The target is a HicA family toxin from a clostridial type II toxin-antitoxin system. Its binding site lies mostly on beta strands, with a lysine- and arginine-rich stretch beside a patch of nonpolar side chains.

Target sequence: MGEKLPVISGKDLVKFFLKNGCELKRVKGSHHVILSKFNNQIFVVPVHSNEKIDRGLLKAIIKQSGLDMDQFIDMIKV

The binder is an antibody Fv, which starts as: VH: EVQLQQSGPELVKPGASVKISCKASGYTFTEDIMNWVKQSPEKSLEWIGEMDPETGKATYNQNFKAKATLTVDQSSSTAYMQLKSLTSEDSAVYYCAREPFDLSAPSYGIMGVWGTGTTVTVSS VL: DIQMTQSPASLSASVGATVTITCRTSENINKVLAWYQQRQGKSPQLLVYAASRLADGVPSRFSGSGSGTQYSLKINSLQSEDVARYYCQHPWSSPFTFGGGTQLEIK

The two are predicted to dock like this:
């Protein structure tokens, strides 16, 4: 799992979710609040310019979005 | 203790502008969102907009885009709302309201603490 | 915009009674709903958020419930200090909108 996990910025992660049918609800500072189409739950992606998201935080965000890691890896196009 | 102290009442003529202040204390001003709400004499409530003090970005209710301008001064922990081209329909009590930002709850947009209110009376 | 239909517009009840105020929404807001209390001459105060969670310091005789497009605020064992105007509000999407309010009186 770890060897397959992409390195991605918060900015690109938000783009990924929006491209895949999720809805941006609000932005507060660096925090982008997204409604997931996968589980109908709200979750947050931090966006700090082009900084890459920490590995542990990325795993948590993907879980909160309702995707499993294999789904995410298959869906993302770097 | 979280407090939002607003400026005092305004009695103004039609066509004038007013600027209402909302001084925050008891929390870190930039960590939360500041909302503004109009309460008419008929007691209806309308959301005017929100201000993110961290970025200076405002989002407005479409009905207030031409009426209201939201700003902040981070150094004094003060939010401002300017209302322009006042008419009698703008006579109301105006509130600022703090929205705590909580990543773990779906109920963002909750106005947990309201300011003291500023009465604006527009008369000829 | 999401329409918020609050009812009744006014109600009067005796101390000790149970009262219910309702709020219907024009679309599903996923329990993202708050209730506010405003006593005469005072600023509004948060009572309930997320449809059913009590704000800090709010007496347990207040309760919120509902889902989808239908929500309620219930006050058990009505007290004289509960005389106020009550509003529902959604922050589900922009613009945030409020119900028309309910004036509660003691008879």
């Amino acid at each position: 799992m770890g060897e397959k996990l992409p390195v991605i910025s918060g900015k690109d992660l938000v783009k990924f979710f929006l491209k895949n049918g999720c809805e941006l609800k609000r932005v507060k500072g660096s925090h982008h609040v997204i409604l997931s189409k996968f589980n109908n739950q709200i979750f947050v992606v931090p966006v700090h310019s082009n900084e890459k998201i920490d590995r542990g935080l990325l795993k948590a965000i993907i879980k909160q979005s309702g995707l499993d890691m294999d789904q995410f890896i298959d869906m993302i196009k770097v | 203790e979280v407090q939002l102290q607003q400026s005092g009442p305004e009695l103004v003529k039609p066509g004038a502008s007013v600027k209402i202040s909302c001084k925050a204390s008891g929390y870190t001003f930039t960590e939360d969102i500041m909302n503004w709400v109009k309460q008419s004499p008929e007691k209806s409530l309308e959301w005017i907009g929100e201000m993110d003090p961290e970025t200076g970005k405002a989002t407005y209710n479409q009905n207030f885009k031409a009426k209201a301008t939201l700003t902040v001064d981070q150094s004094s922990s003060t939010a401002y709302m300017q209302l322009k081209s006042l008419t009698s329909e703008d006579s109301a009590v105006y509130y600022c309201a703090r929205e705590p930002f909580d990543l773990s709850a779906p109920s963002y947009g909750i106005m947990g603490v309201w300011g003291t209110g500023t009465t604006v009376t527009v008369s000829s | 915009d999401i329409q918020m239909t609050q009812s009744p517009a006014s109600l009067s009840a005796s101390v000790g009674a149970t009262v219910t105020i309702t709020c219907r929404t024009s679309e599903n807001i996923n329990k993202v709903l708050a209730w506010y209390q405003q006593r005469q001459g005072k600023s509004p105060q948060l009572l309930v958020y997320a449809a059913s969670r009590l704000a800090d310091g709010v007496p347990s005789r207040f309760s919120g419930s509902g889902s989808g497009t239908q929500y309620s605020l219930k006050i058990n064992s009505l007290q004289s200090e509960d005389v106020a105007r009550y509003y529902c509000q959604h922050p589900w999407s922009s613009p945030f909108t409020f119900g028309g309010g309910t004036q509660l009186e003691i008879k």

Binder residues carry H: for the heavy chain or L: for the light chain, and target residues have no prefix. Numbering runs sequentially along each chain rather than following an antibody scheme. The site takes in K25 through G29, then H31, V33, L35, N40 and I42 through V44. All structures and binding effects here are computed, and none has been measured at the bench. Each candidate is compared with the parent sequence, meaning the best design up to that point.

The first candidate carries H:E31D in CDR-H1, and predicted affinity is essentially unchanged. The glutamate only grazes K28, and so does the aspartate. Shortening a peripheral side chain while keeping its charge seems to matter little, and the parent sequence stays as it is.

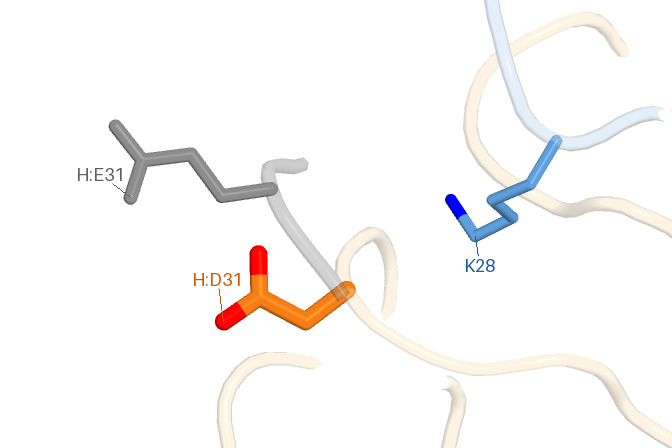
H:E31D near K28, with the old side chain in gray, the new one in orange and the target in blue. Dashes in these pictures mark polar contacts in a single prediction; the text counts only contacts that most of the models share.

H:D52A, in CDR-H2, gives lower predicted affinity. The aspartate lies against K28, forms a salt bridge with it and hydrogen-bonds to the backbone of G29. Alanine can make neither polar interaction, which probably explains the loss, although the candidate has no reliable binding pose to inspect. The mutation is dropped.

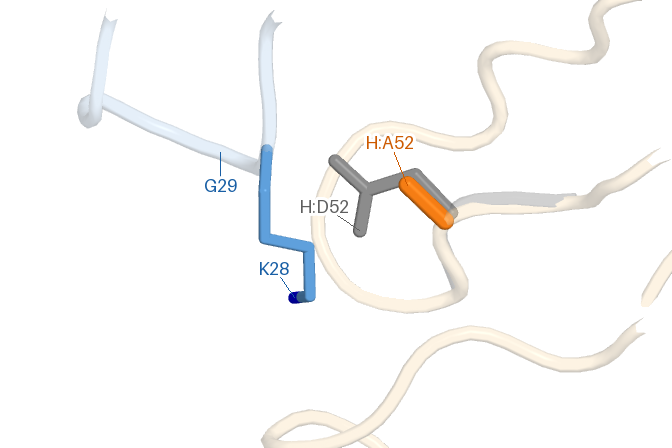
H:D52A with K28 and G29, the candidate overlaid on the parent's pose.

With H:L103W in CDR-H3, predicted affinity stays about level. Leucine rests against H31 and V44, and tryptophan reaches the same residues. There is evidently room for a large ring, but the extra bulk finds no new partner, so leucine remains.

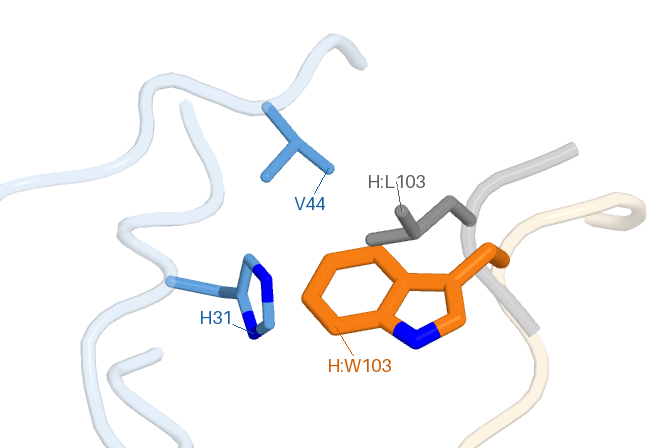
H:L103W beside H31 and V44.

The next candidate combines H:I33A in CDR-H1 with H:Y108I in CDR-H3, and its predicted affinity is lower. In the parent sequence, H:I33 leans on K28 and H:Y108 on I42. Both replacements are smaller and could leave gaps in the packing. The resulting pose is too uncertain to check that, and the loss cannot be assigned to either mutation alone. Neither is kept.

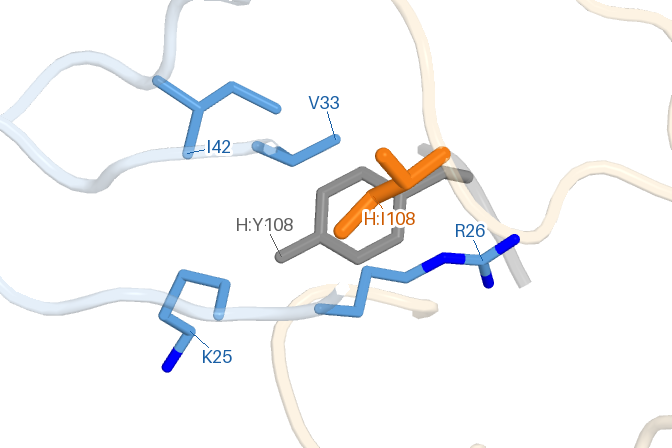
H:Y108I, one of this candidate's mutations, with K25, R26, V33 and I42.

Pairing H:D52Y with H:Y108H also lowers predicted affinity. Tyrosine puts a bulky neutral ring where a small carboxylate engaged K28 and G29, while histidine offers I42 a smaller, more polar ring than before. The model cannot place this binder with confidence. Losing the aspartate is a plausible cause given the alanine result, but the histidine may contribute too, and both are discarded.

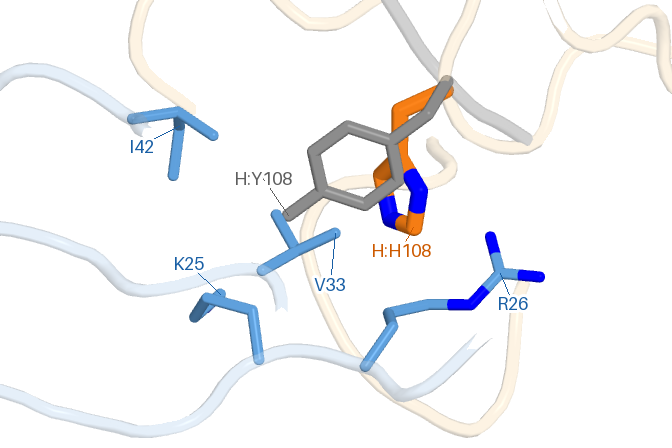
H:Y108H with K25, R26, V33 and I42, the candidate overlaid on the parent's pose.

For H:D52P on its own, predicted affinity is lower, again without a trustworthy pose. Proline has no charge to offer K28 and no side-chain acceptor for the G29 backbone, and it may distort the loop as well. What it shares with alanine and tyrosine is the missing carboxylate, which makes that the simplest explanation. H:D52 stays.

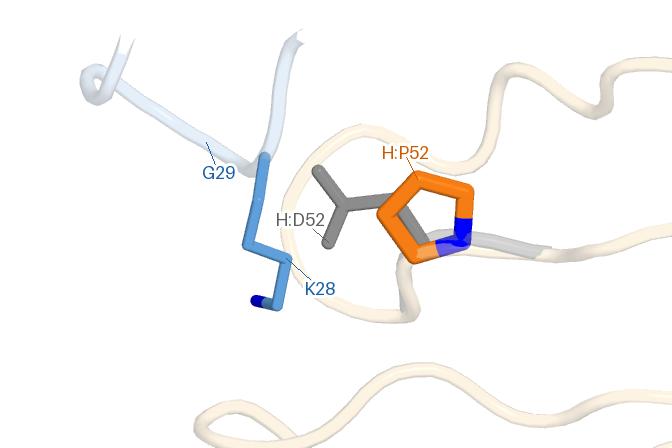
H:D52P with K28 and G29, the candidate overlaid on the parent's pose.

H:E99F, at the base of CDR-H3, brings predicted affinity down. The glutamate forms a salt bridge with R26. An aromatic ring can in principle stack against arginine, but this candidate yields no dependable pose to suggest that it does. The charge pairing is probably what is missed, and the glutamate is retained.

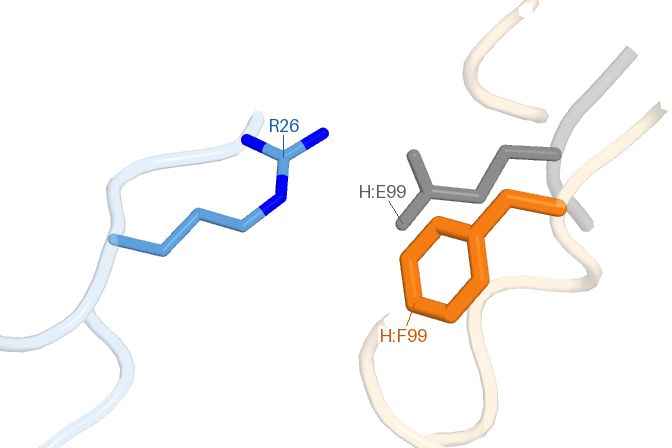
H:E99F next to R26.

Next comes H:L103R, for which predicted affinity is higher. Where leucine touched H31 and V44, arginine gives up V44, keeps its contact with H31 and adds a hydrogen bond to that histidine. Its long aliphatic stem can supply packing while its tip makes polar interactions. Since tryptophan changed little, the gain plausibly comes from that polar tip rather than from size, even though it adds positive charge near a basic site. This candidate becomes the parent sequence.

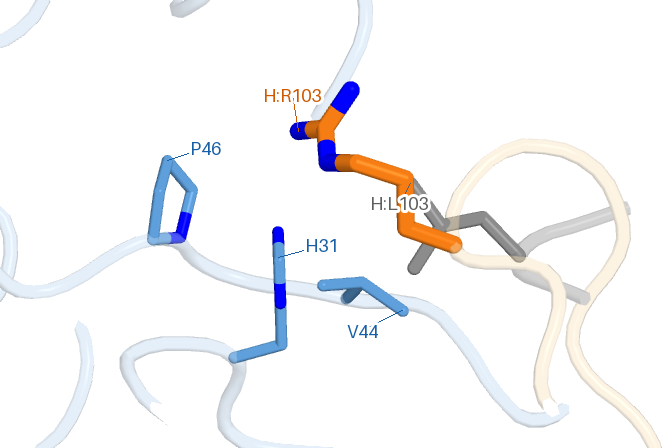
H:L103R with H31, V44 and P46.

H:E50S in CDR-H2 leaves predicted affinity about where it was. The glutamate's salt bridge with R26 gives way to a hydrogen bond from serine, and H:I33, H:Y108 and L:F96 all come into contact with that arginine. The added packing may offset the lost charge pair, with H:E99 still available as an acidic partner. With no clear gain, the mutation is not adopted here.

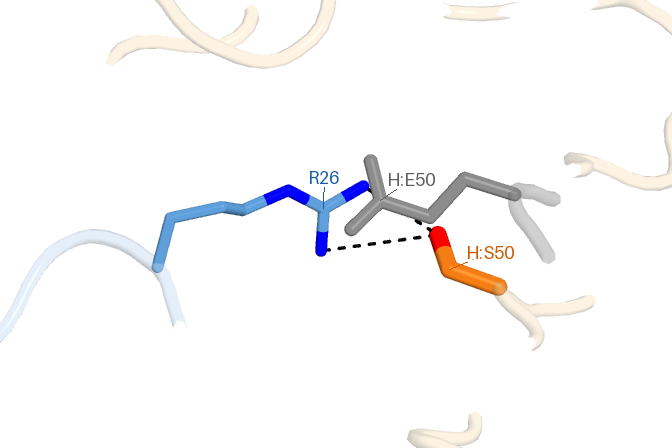
H:E50S beside R26.

Predicted affinity is lower with H:P106V in CDR-H3. In the current parent sequence, the proline sits against I42, F43 and V44, whereas valine holds no consistent contact with the target. The rest of the loop adjusts: H:A105 meets I42, H:Y108 reaches K25 and R26, and H:R103 loses its packing against H31. Valine is nonpolar and similar in size, so proline's value probably lies in its ring shape and the way it constrains the backbone. The proline stays.

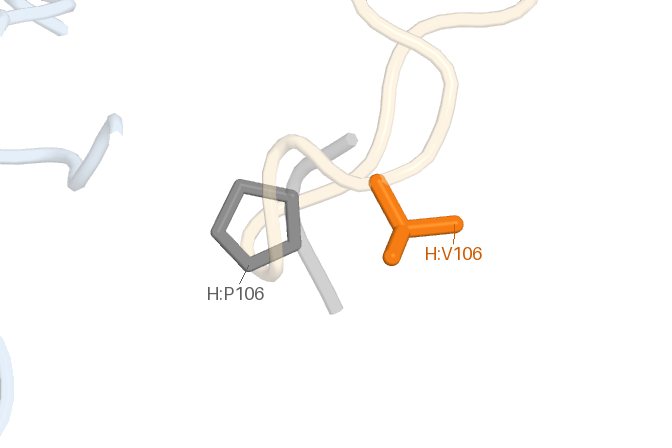
H:P106V, with the parent overlaid on the new pose and no target residue near enough to be drawn.

Making H:E31D and H:I33F together in CDR-H1 results in higher predicted affinity. H:D31 still only brushes K28, as the glutamate did. The phenylalanine extends the isoleucine's contact with K28 to cover R26 as well, and H:E54 picks up a contact with G29. A broad aromatic face suits the long aliphatic portions of lysine and arginine and can interact favorably with their charges. H:E31D was neutral by itself in an earlier background, so H:I33F is the likelier contributor, though it is never tested alone. Both mutations enter the parent sequence.

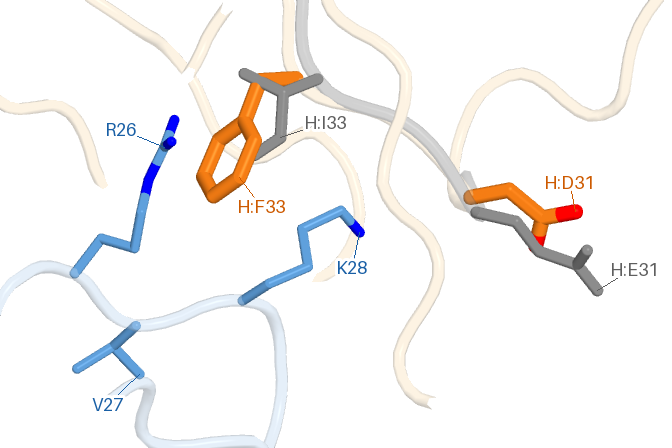
H:I33F and H:E31D with R26, V27 and K28.

The candidate with H:Y108G has lower predicted affinity. Tyrosine's packing against I42 disappears, and glycine makes only a glancing approach to R26. H:R103 shows a hydrogen bond to H31 that the current parent lacks, so that bond comes and goes between models, and it does not make up the loss here. This single mutation suggests that the tyrosine matters in its own right, through its packing or by steadying the loop, and it is left in place.

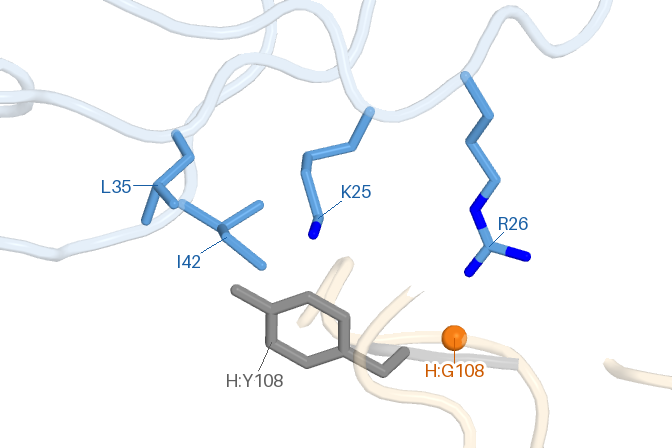
H:Y108G with K25, R26, L35 and I42.

When H:D52H is combined with H:F101N in CDR-H3, predicted affinity is far lower. Histidine removes the negative charge that paired with K28 and the carboxylate that bonded to G29. Asparagine replaces a ring lying across K28, H31 and V33 with a small polar group. No convincing pose emerges. Disturbing two partners of K28 at once could explain the size of the drop, but their shares cannot be separated. Both mutations are rejected.

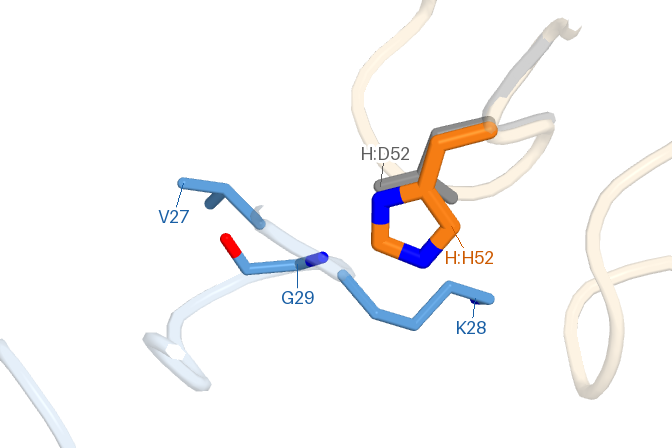
H:D52H with V27, K28 and G29, the candidate overlaid on the parent's pose.

H:E50S returns, now in the background containing H:D31 and H:F33, and predicted affinity is higher. The salt bridge with R26 is lost, the serine hardly reaches the arginine, and H:E54 gives up its contact with G29. These contacts do not explain the improvement. One possibility is that a small residue relieves crowding around R26 once phenylalanine is present, which would fit the neutral result alongside isoleucine. The serine joins the parent sequence.

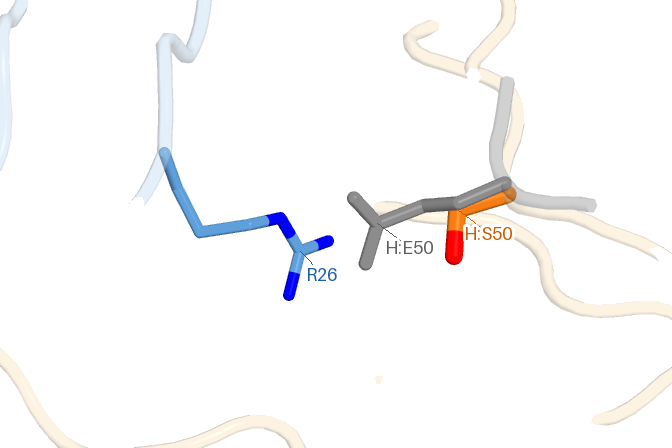
H:E50S and R26 in the background carrying H:F33.

A candidate with H:F33D and the CDR-L1 mutation L:N30F shows much lower predicted affinity. Aspartate might look like a natural partner for R26 and K28, but it removes the aromatic surface they lie against and adds charge to an already acidic part of the binder. L:N30 only skims N40, and a phenylalanine there brings considerably more bulk. With the pose unresolved and the mutations made together, either could be responsible, and neither is carried forward.

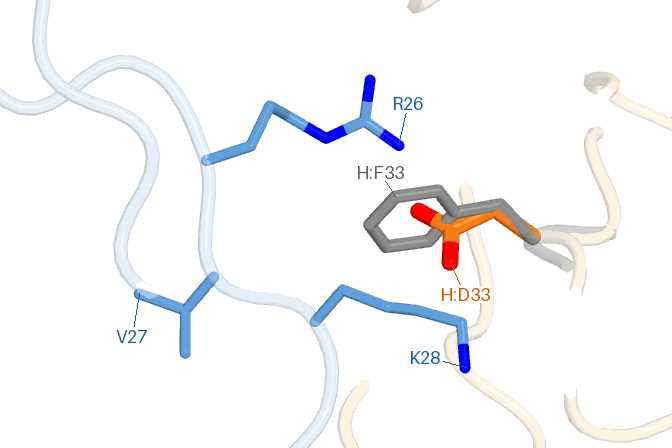
H:F33D with R26, V27 and K28, the candidate overlaid on the parent's pose.

With H:D32S in CDR-H1, predicted affinity ends up lower. Both aspartate and serine are at the very edge of contact with K28. Elsewhere, L:W92 gains packing against K25 and H:P106 loses F43. The local contacts give no clear cause, though the aspartate may help through longer-range attraction to the basic site or by supporting the loops. H:D32 is kept.

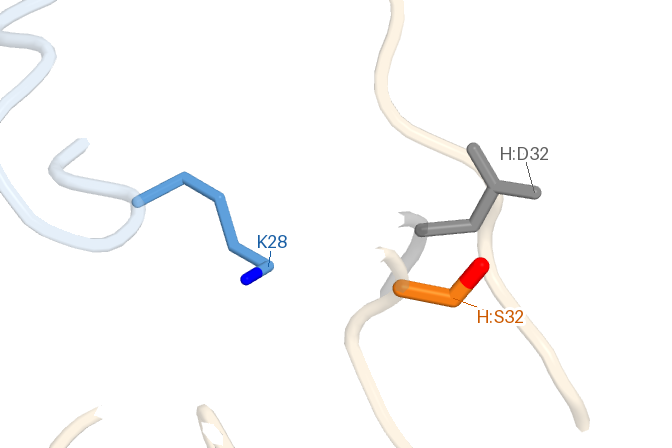
H:D32S near K28.

The best design overall carries H:E31D, H:I33F, H:E50S and H:L103R, with the light chain unchanged. Its predicted affinity is far higher than that of the starting design, and its modelled interface is of moderate confidence.

Final sequence: VH: EVQLQQSGPELVKPGASVKISCKASGYTFTDDFMNWVKQSPEKSLEWIGSMDPETGKATYNQNFKAKATLTVDQSSSTAYMQLKSLTSEDSAVYYCAREPFDRSAPSYGIMGVWGTGTTVTVSS VL: DIQMTQSPASLSASVGATVTITCRTSENINKVLAWYQQRQGKSPQLLVYAASRLADGVPSRFSGSGSGTQYSLKINSLQSEDVARYYCQHPWSSPFTFGGGTQLEIK

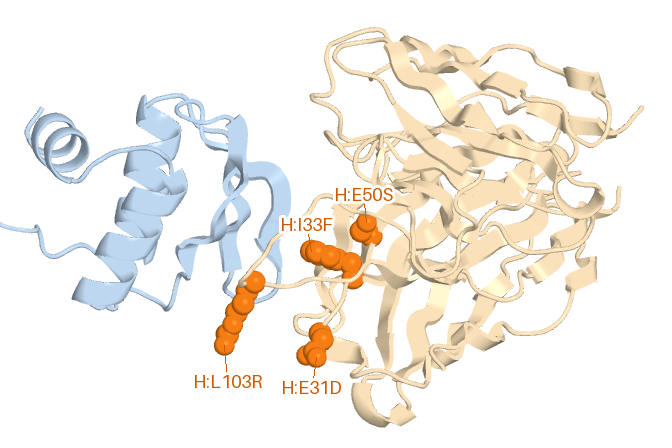
The final complex, with the target in pale blue, the binder in pale orange and the side chains that differ from the start as orange spheres.

The predictions favor a binder that surrounds R26 and K28 with both well-placed acids and aromatic rings. H:D52 should remain an aspartate, pairing with K28 and bonding to the G29 backbone, and H:E99 a glutamate for R26. H:F33 covers both basic side chains, while H:F101 spans K28, H31 and V33, though neither ring is tested in isolation. H:E54 adds a salt bridge to K28, and the backbone of H:T30 a hydrogen bond. Acidity is not favored everywhere: H:D32 is worth keeping, but a small serine is preferred at H:50 once H:F33 is in place.

On the nonpolar side, the models favor the rigid H:P106 against I42, F43 and V44 and the large H:Y108 against I42. L:W92, never mutated here, rests on L35 and bonds to K25 through the backbone. Next to H31, arginine at H:103 does better than leucine, whereas tryptophan's bulk adds nothing. The changes to avoid, going by these predictions, are removing the carboxylates at H:32, H:52 or H:99, replacing the proline at H:106, and shrinking the aromatic side chains that line the interface.